Editing a minibinder against a YdhG-like protein

The target is a YdhG-like domain-containing protein from Bacillota.

Target sequence: MTIEKPKTFQEYIERQDETKKEYLYQMEALLKEVLPDAKEKISWGMPTFYMEKNIIHFAAFKTHIGIYPGAKAIDVFKEDLQEYSTSKGAIRIPYQDPLPKKLIQMIALWCYTNRKKEK

Starting binder: SSSDEEAERIIRRLASRWSPKERRIIRKALEKGRRLNAEGEDDKDDNASIRRALAADNPDFSEDDEDDD

Here is the predicted structure of the unmutated complex.
Amino acid sequence: MTIEKPKTFQEYIERQDETKKEYLYQMEALLKEVLPDAKEKISWGMPTFYMEKNIIHFAAFKTHIGIYPGAKAIDVFKEDLQEYSTSKGAIRIPYQDPLPKKLIQMIALWCYTNRKKEK
Amino acid sequence: SSSDEEAERIIRRLASRWSPKERRIIRKALEKGRRLNAEGEDDKDDNASIRRALAADNPDFSEDDEDDD
């Protein structure tokens, strides 16, 4: 049986275990608050905020949420991210930890302001 | 430029609701970004860094790479 990919944030989130849904809706809401003009799409199977270019992605995994702002953002915020598990392109937050709302919002805003295009 | 002015307006509005410490964090981050760009740091393909991180978090990702456009 082939499973179709979700096409909206709602489809993506509603497919997750019930215990994850509230956490994921919180993530969507905090990003929407700081990025009210960005569009929402699914890219690489992940909820993605987009304005001319991709700004930031997030995804649910078994034990953690992954946030994908890109390597440059993680480097810029590395001092503020010391308490979290990170890779070059991802931030990992276990579901038992509360979302660091303002830090995530700062990172997302930085990604938005730094995404300028040359014409 | 007018797009920079729009971004500054959004930052100023949001920062008025953040503490002085939080304002310092975002201001330092923005300054660091400008320094990296001015020093000629290559704009690396952030997509590549994200895809590599995703592959590490989800080992099923890279094998069934359907075009998501």
């Amino acid at each position: 049986m082939t499973i179709e990919k979700p096409k909206t944030f709602q489809e993506y989130i509603e497919r997750q275990d019930e215990t994850k849904k509230e956490y994921l809706y919180q993530m969507e809401a905090l990003l929407k608050e700081v990025l009210p003009d960005a569009k929402e799409k699914i890219s690489w199977g992940m909820p993605t905020f987009y304005m001319e270019k991709n700004i930031i992605h997030f995804a649910a995994f078994k034990t953690h949420i992954g946030i994908y702002p890109g390597a440059k953002a993680i480097d810029v915020f590395k001092e503020d991210l010391q308490e979290y598990s990170t890779s070059k392109g991802a931030i990992r937050i276990p579901y038992q930890d509360p979302l660091p709302k303002k830090l995530i919002q700062m990172i997302a805003l930085w990604c938005y302001t730094n995404r300028k295009k040359e014409k | 430029s007018s797009s920079d002015e729009e971004a500054e307006r959004i930052i100023r509005r949001l920062a008025s609701r953040w503490s002085p410490k939080e304002r310092r964090i975002i201001r330092k981050a923005l300054e660091k970004g400008r320094r990296l760009n001015a020093e000629g740091e290559d704009d690396k393909d952030d997509n590549a860094s994200i895809r590599r991180a995703l592959a590490a978090d989800n080992p099923d990702f890279s094998e069934d790479d359907e075009d998501d456009d």

All structures and binding effects here are computed by a model, not measured.

The first variant pairs S3P in helix 1 with N47Y in helix 3. The binder's S3 has no steady partner, while N47 rests against target W44. Predicted binding is about unchanged, so neither edit is kept. The proline meets target R115 and K116, and the tyrosine adds a hydrogen bond to the target's N54 backbone, with no net benefit.

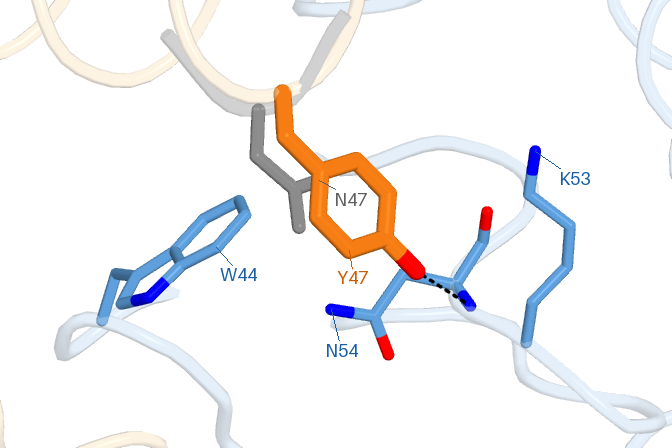
N47Y beside target W44, K53 and N54, with the old side chain gray, the new one orange and target residues blue. These views use one predicted model apiece and draw its polar contacts as dashes; the discussion ignores those that don't recur across predictions.

K32R replaces a helix 2 lysine that leans on target V76. The variant performs about the same in silico and is set aside. Arginine keeps both the charge and the contact.

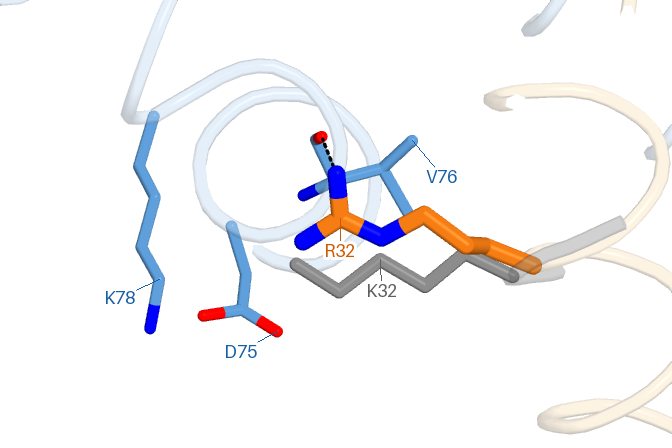
K32R near target D75, V76 and K78.

Next come L14M, E22D and N47Y, one per helix. L14 touches target V34, E22 meets target K102 and M106, and N47 lies on target W44. This variant outperforms the start in silico and becomes the running best. Methionine also reaches target E33, aspartate preserves a salt bridge to K102, and tyrosine adds target N54 and R115. Broader packing may help, but no single edit can take the credit.

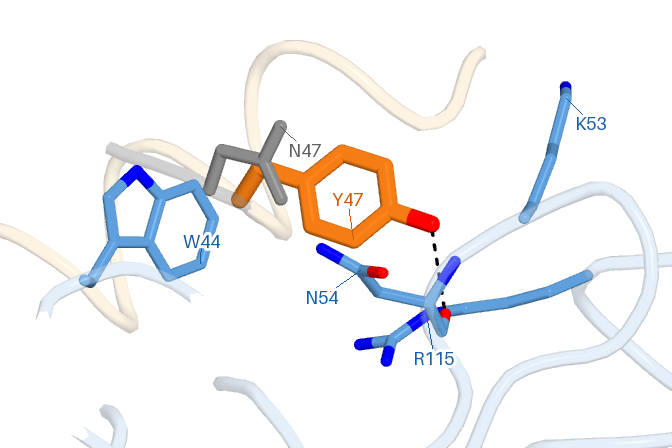
N47Y with target W44, N54 and R115.

D57N in helix 3 comes with F61I in the tail. D57 touches the target's own F61, hydrogen-bonds to its Y68 and forms a salt bridge with its R92; binder F61 lies against target W44. The result is a predicted loss. The bridge disappears and isoleucine only grazes W44, so either edit could be responsible.

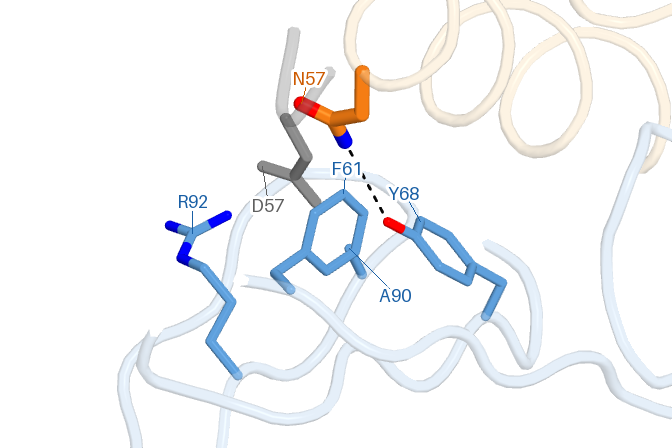
D57N among target F61, Y68 and R92.

D46E lengthens a helix 3 aspartate that hydrogen-bonds to the target backbone at A71 and K72 and pairs with target R115. It is predicted to destabilize the complex. The backbone bonds survive but the salt bridge does not, suggesting that the charge needs precise placement.

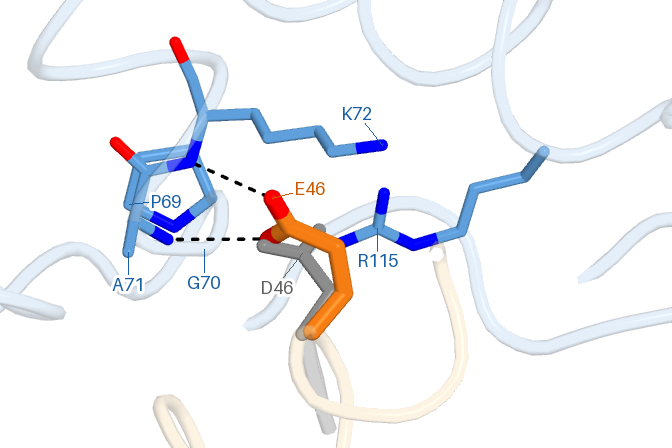
D46E beside target A71, K72 and R115.

D45E makes the same swap next door, at a residue with no steady target contact. It brings a predicted gain and joins the running best. Glutamate finds no steady partner either, so its own contacts do not explain the result, though binder K32 gains a hydrogen bond to the target's V76 backbone and binder L36 meets target K72.

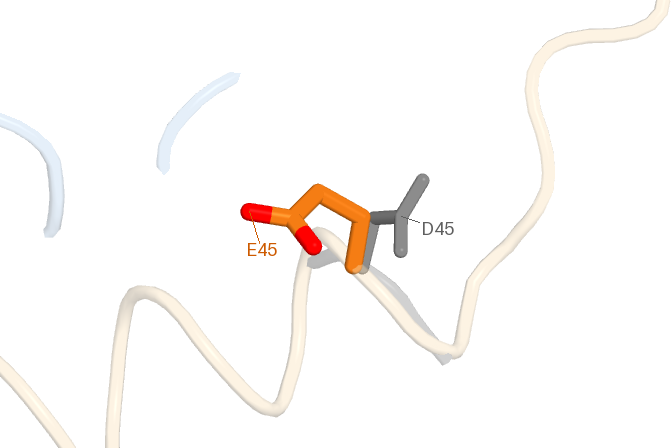
D45E, with no target residue near enough to draw.

R17Q alters the loop after helix 1, where arginine forms a salt bridge with target E33. Expected binding holds level, and R17 stays. Glutamine hydrogen-bonds to target E33 and K101, perhaps offsetting the lost bridge.

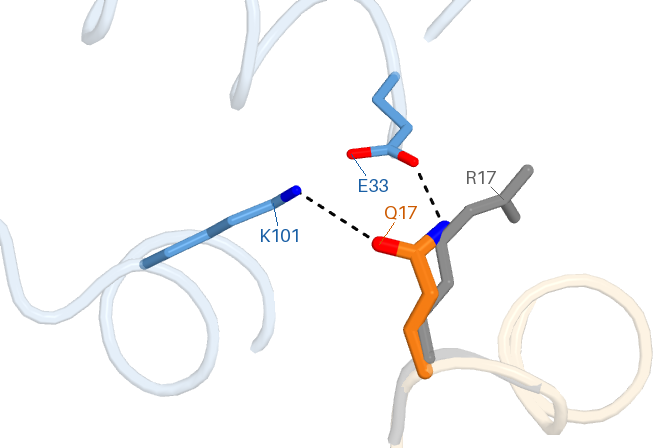
R17Q with target E33 and K101.

R13D and D42K both reverse a charge. In helix 1, R13 hydrogen-bonds to the target backbone at E33 and V34 and touches its P36; loop residue D42 brushes target K72. The predicted loss is large. K42 remains peripheral, while D13 loses steady contact. The likelier cause is R13D, since aspartate cannot donate hydrogen bonds to backbone carbonyls, but the edits are not separated.

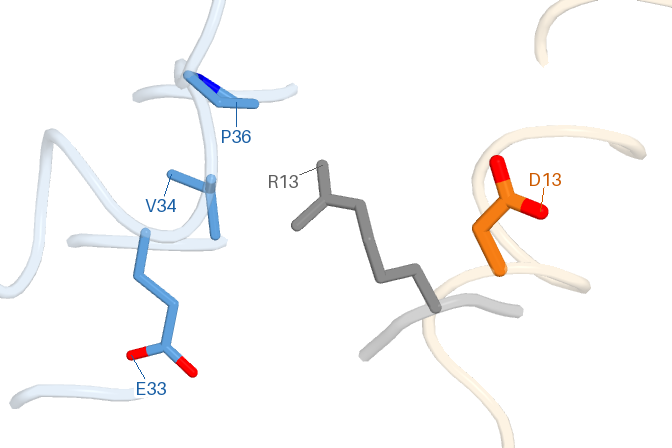
R13D near target E33, V34 and P36.

E6A in helix 1 accompanies D46Y and Y47D in helix 3. E6 engages target Y112 and K116, D46 holds target A71, K72 and R115, and Y47 spans target W44, N54 and R115. This is expected to be a much weaker binder. The salt bridges to K116 and R115 vanish, Y46 bonds to the target's I55 backbone instead, and D47 retains only W44. Several losses probably add up.

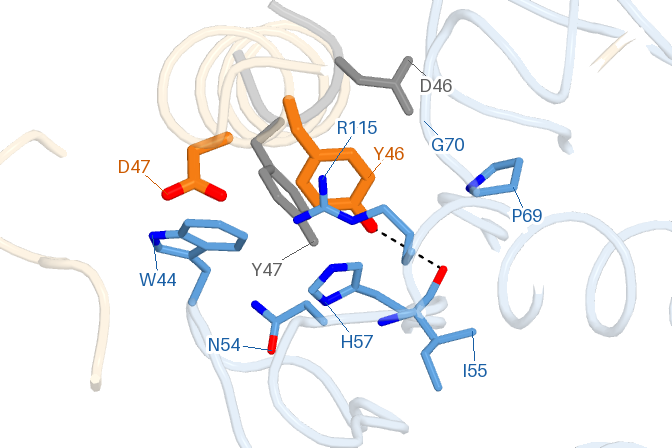
D46Y and Y47D with target W44, N54, I55 and R115.

D46N neutralizes the aspartate paired with target R115, while D68E changes a tail residue that skims the target around W44. The variant underperforms in silico. Asparagine keeps the backbone hydrogen bonds but loses the R115 bridge. That echoes D46E and again points to the bridge, although the tail edit may contribute.

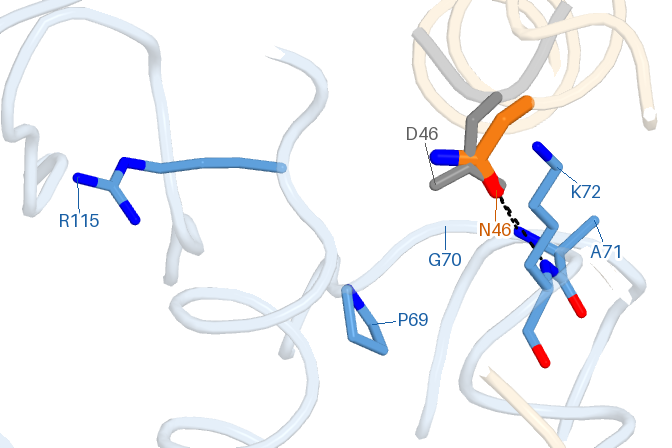
D46N beside target A71, K72 and R115.

S1D, D42R and D69E all fall outside the helices. S1 and D42 lightly touch target E118 and K72, respectively, and D69 pairs with target K41. Together they are predicted to destabilize the complex greatly. R42 bonds to the target backbone at N54, I55 and P69, but the K41 bridge goes, as does binder I26's contact with target W110. Accommodating the arginine may disturb the wider fit.

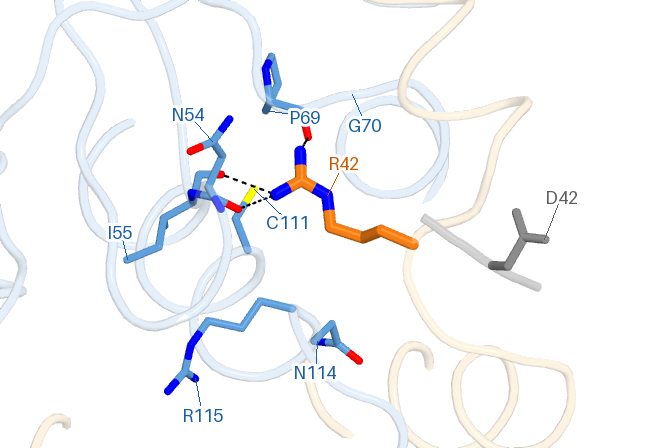
D42R near target N54, I55 and P69, with the old binder laid onto the new pose.

G33L and D57W both add bulk. G33 in helix 2 sits just within reach of target W110 and N114, and D57 bonds to target Y68 and R92. The variant underperforms badly in silico. The model cannot place it reliably, so crowding is only a guess at the cause.

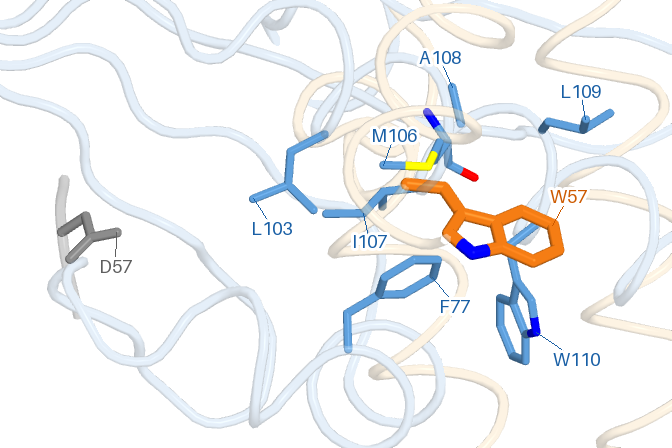
D57W with the variant laid onto the earlier design's pose, showing target F77, M106, L109 and W110.

E41A trims a loop residue that grazes target K72 and K117, and A53D changes a helix 3 alanine resting on target Y68 and G89. The pair is predicted to stabilize the complex, and both enter the running best. A41's backbone bonds to target K117, while D53 hydrogen-bonds to target S87 and the G89 and A90 backbone. A carboxylate plausibly suits that loop's amides, though either edit may drive the gain. Binder E45 also now pairs with target K88.

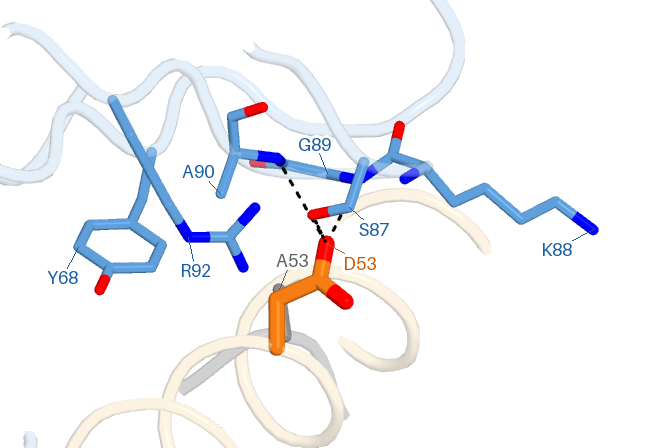
A53D beside target S87, G89 and A90.

N37V replaces a helix 2 asparagine that hydrogen-bonds to target N114 and K117. With little predicted change, it is not kept. Valine nestles against K117 instead, so those bonds appear replaceable.

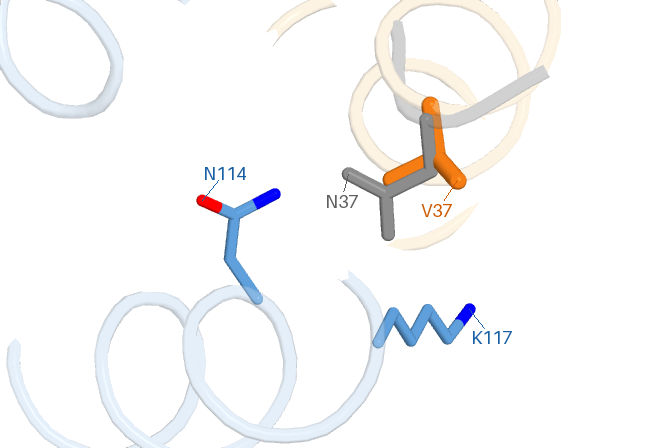
N37V with target N114 and K117.

S2R, I26L and R51I edit each helix. S2 bonds to target E118, I26 fits against target M106, L109 and W110, and R51 lies along target W44. A large predicted loss follows. R2 has no steady partner, L26 keeps only M106, and I51 still meets W44. Isoleucine's branching may matter at position 26, though its effect is not isolated.

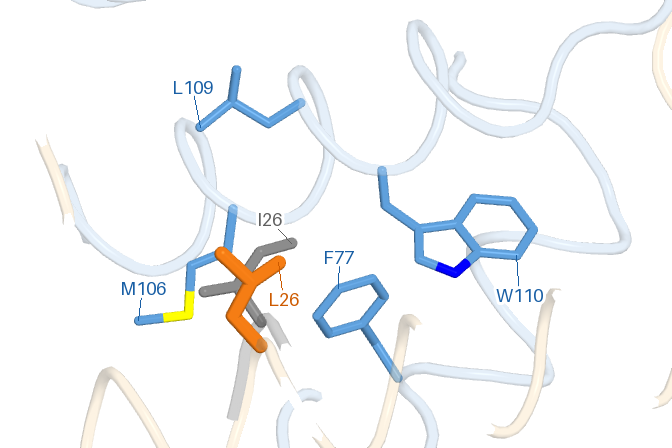
I26L among target M106, L109 and W110.

D57Q changes only the aspartate that bonds to target Y68 and R92. It roughly matches the running best in silico, and D57 stays. Glutamine keeps the Y68 hydrogen bond without the salt bridge. The charge thus seems dispensable, and the earlier loss with D57N may owe more to F61I or to asparagine's shorter reach.

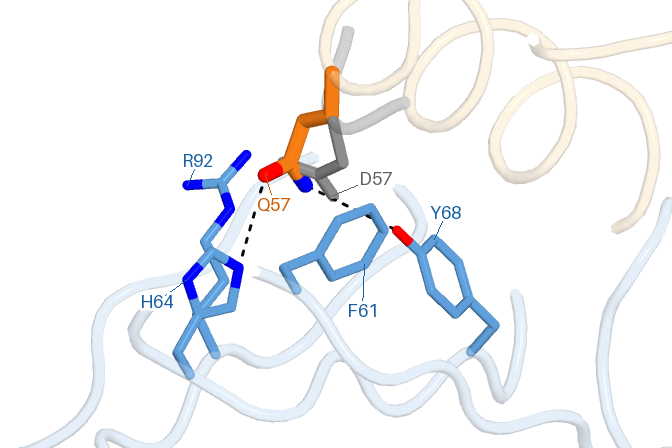
D57Q near target F61, Y68 and R92.

A7I and I10R in helix 1 arrive with L30Y in helix 2. A7 brushes target L109 and T113, I10 sits on L109, and L30 touches target W110 and T113. The variant is expected to be a weaker binder. I7 meets target D37 and Y112, R10 trades L109 for a salt bridge to D37, and Y30 loses T113. The new contacts apparently fail to repay the lost packing.

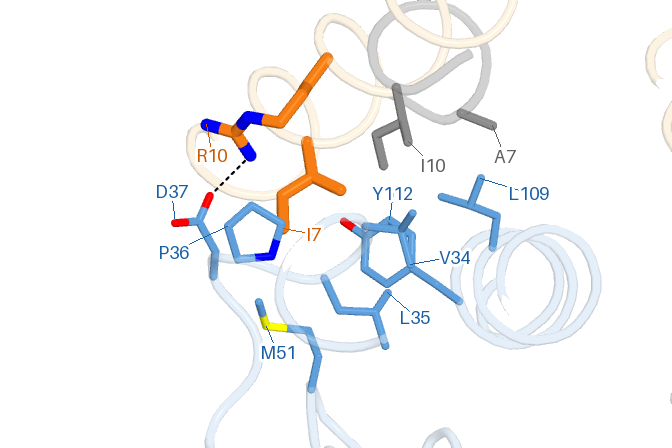
I10R and A7I with target P36, D37, L109 and Y112.

D43Q, R51W and L54I all sit in helix 3. D43 forms salt bridges with target K53, K72, R115 and K117, R51 touches target W44, and L54 contacts target W44, M46 and Y68. The predicted loss is steep. Q43 only grazes K72, W51 stays on W44, and I54 loses W44. Removing an acid from such positive surroundings is a likely contributor.

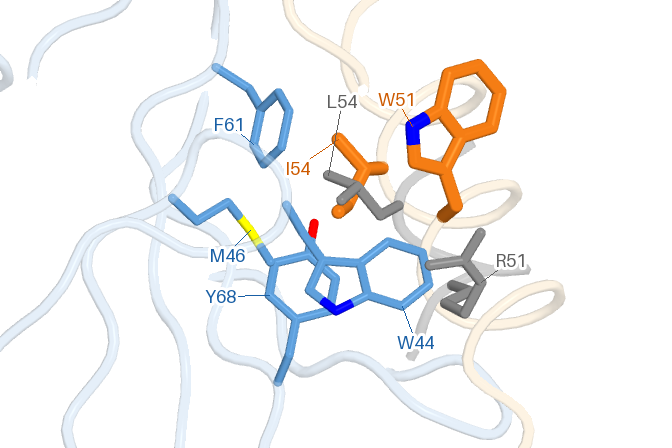
L54I and R51W near target W44, M46 and Y68.

I10S, D43N and L54K alter the binder's contacts with target L109, that positive cluster and the W44 patch, respectively. This variant underperforms in silico. S10 has no steady contact, N43 swaps its salt bridges for packing and a bond to the target's K116 backbone, and K54 loses W44. Lost charge pairing and poorer hydrophobic packing could both matter.

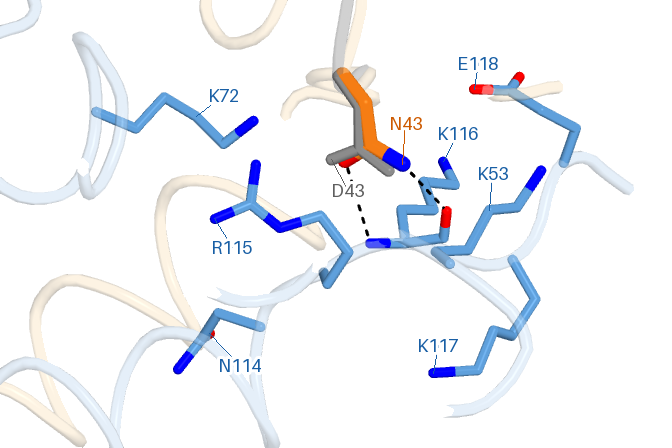
D43N among target K53, K72, R115, K116 and K117.

The overall best carries L14M, E22D, E41A, D45E, N47Y and A53D, and it far outperforms the start in silico.

Final binder: SSSDEEAERIIRRMASRWSPKDRRIIRKALEKGRRLNAEGADDKEDYASIRRDLAADNPDFSEDDEDDD

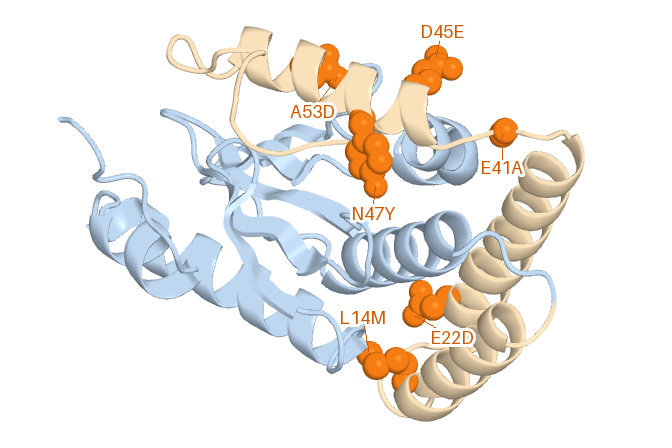
The final complex, with the target pale blue, the binder pale orange and side chains that differ from the start as orange spheres.

The predictions favor a binder that combines well-placed acids with fitted hydrophobic side chains. In helix 3, they favor aspartate at 43 for the target's positive cluster and at 46 for target R115, where even glutamate is a predicted loss. Aspartate at 53 appears to suit the target's S87 to A90 loop, and glutamate is preferred at 45. Binder Y47, I50, L54 and F61 supply aromatic and aliphatic packing around target W44, while position 57 accepts aspartate or glutamine for bonding to target Y68.

On the other helices and their connecting loop, the predictions favor keeping hydrophobic I10, W18, I25, I26 and L30 against the target's M106 to T113 surface, and R13 as a donor to its backbone. They argue against neutralizing binder positions 43 or 46, reversing the charge at 13, putting polar side chains at 10 or 54, or adding bulk at 33 and 57 together. Most of those warnings come from combined edits, so the evidence for any one position is tentative.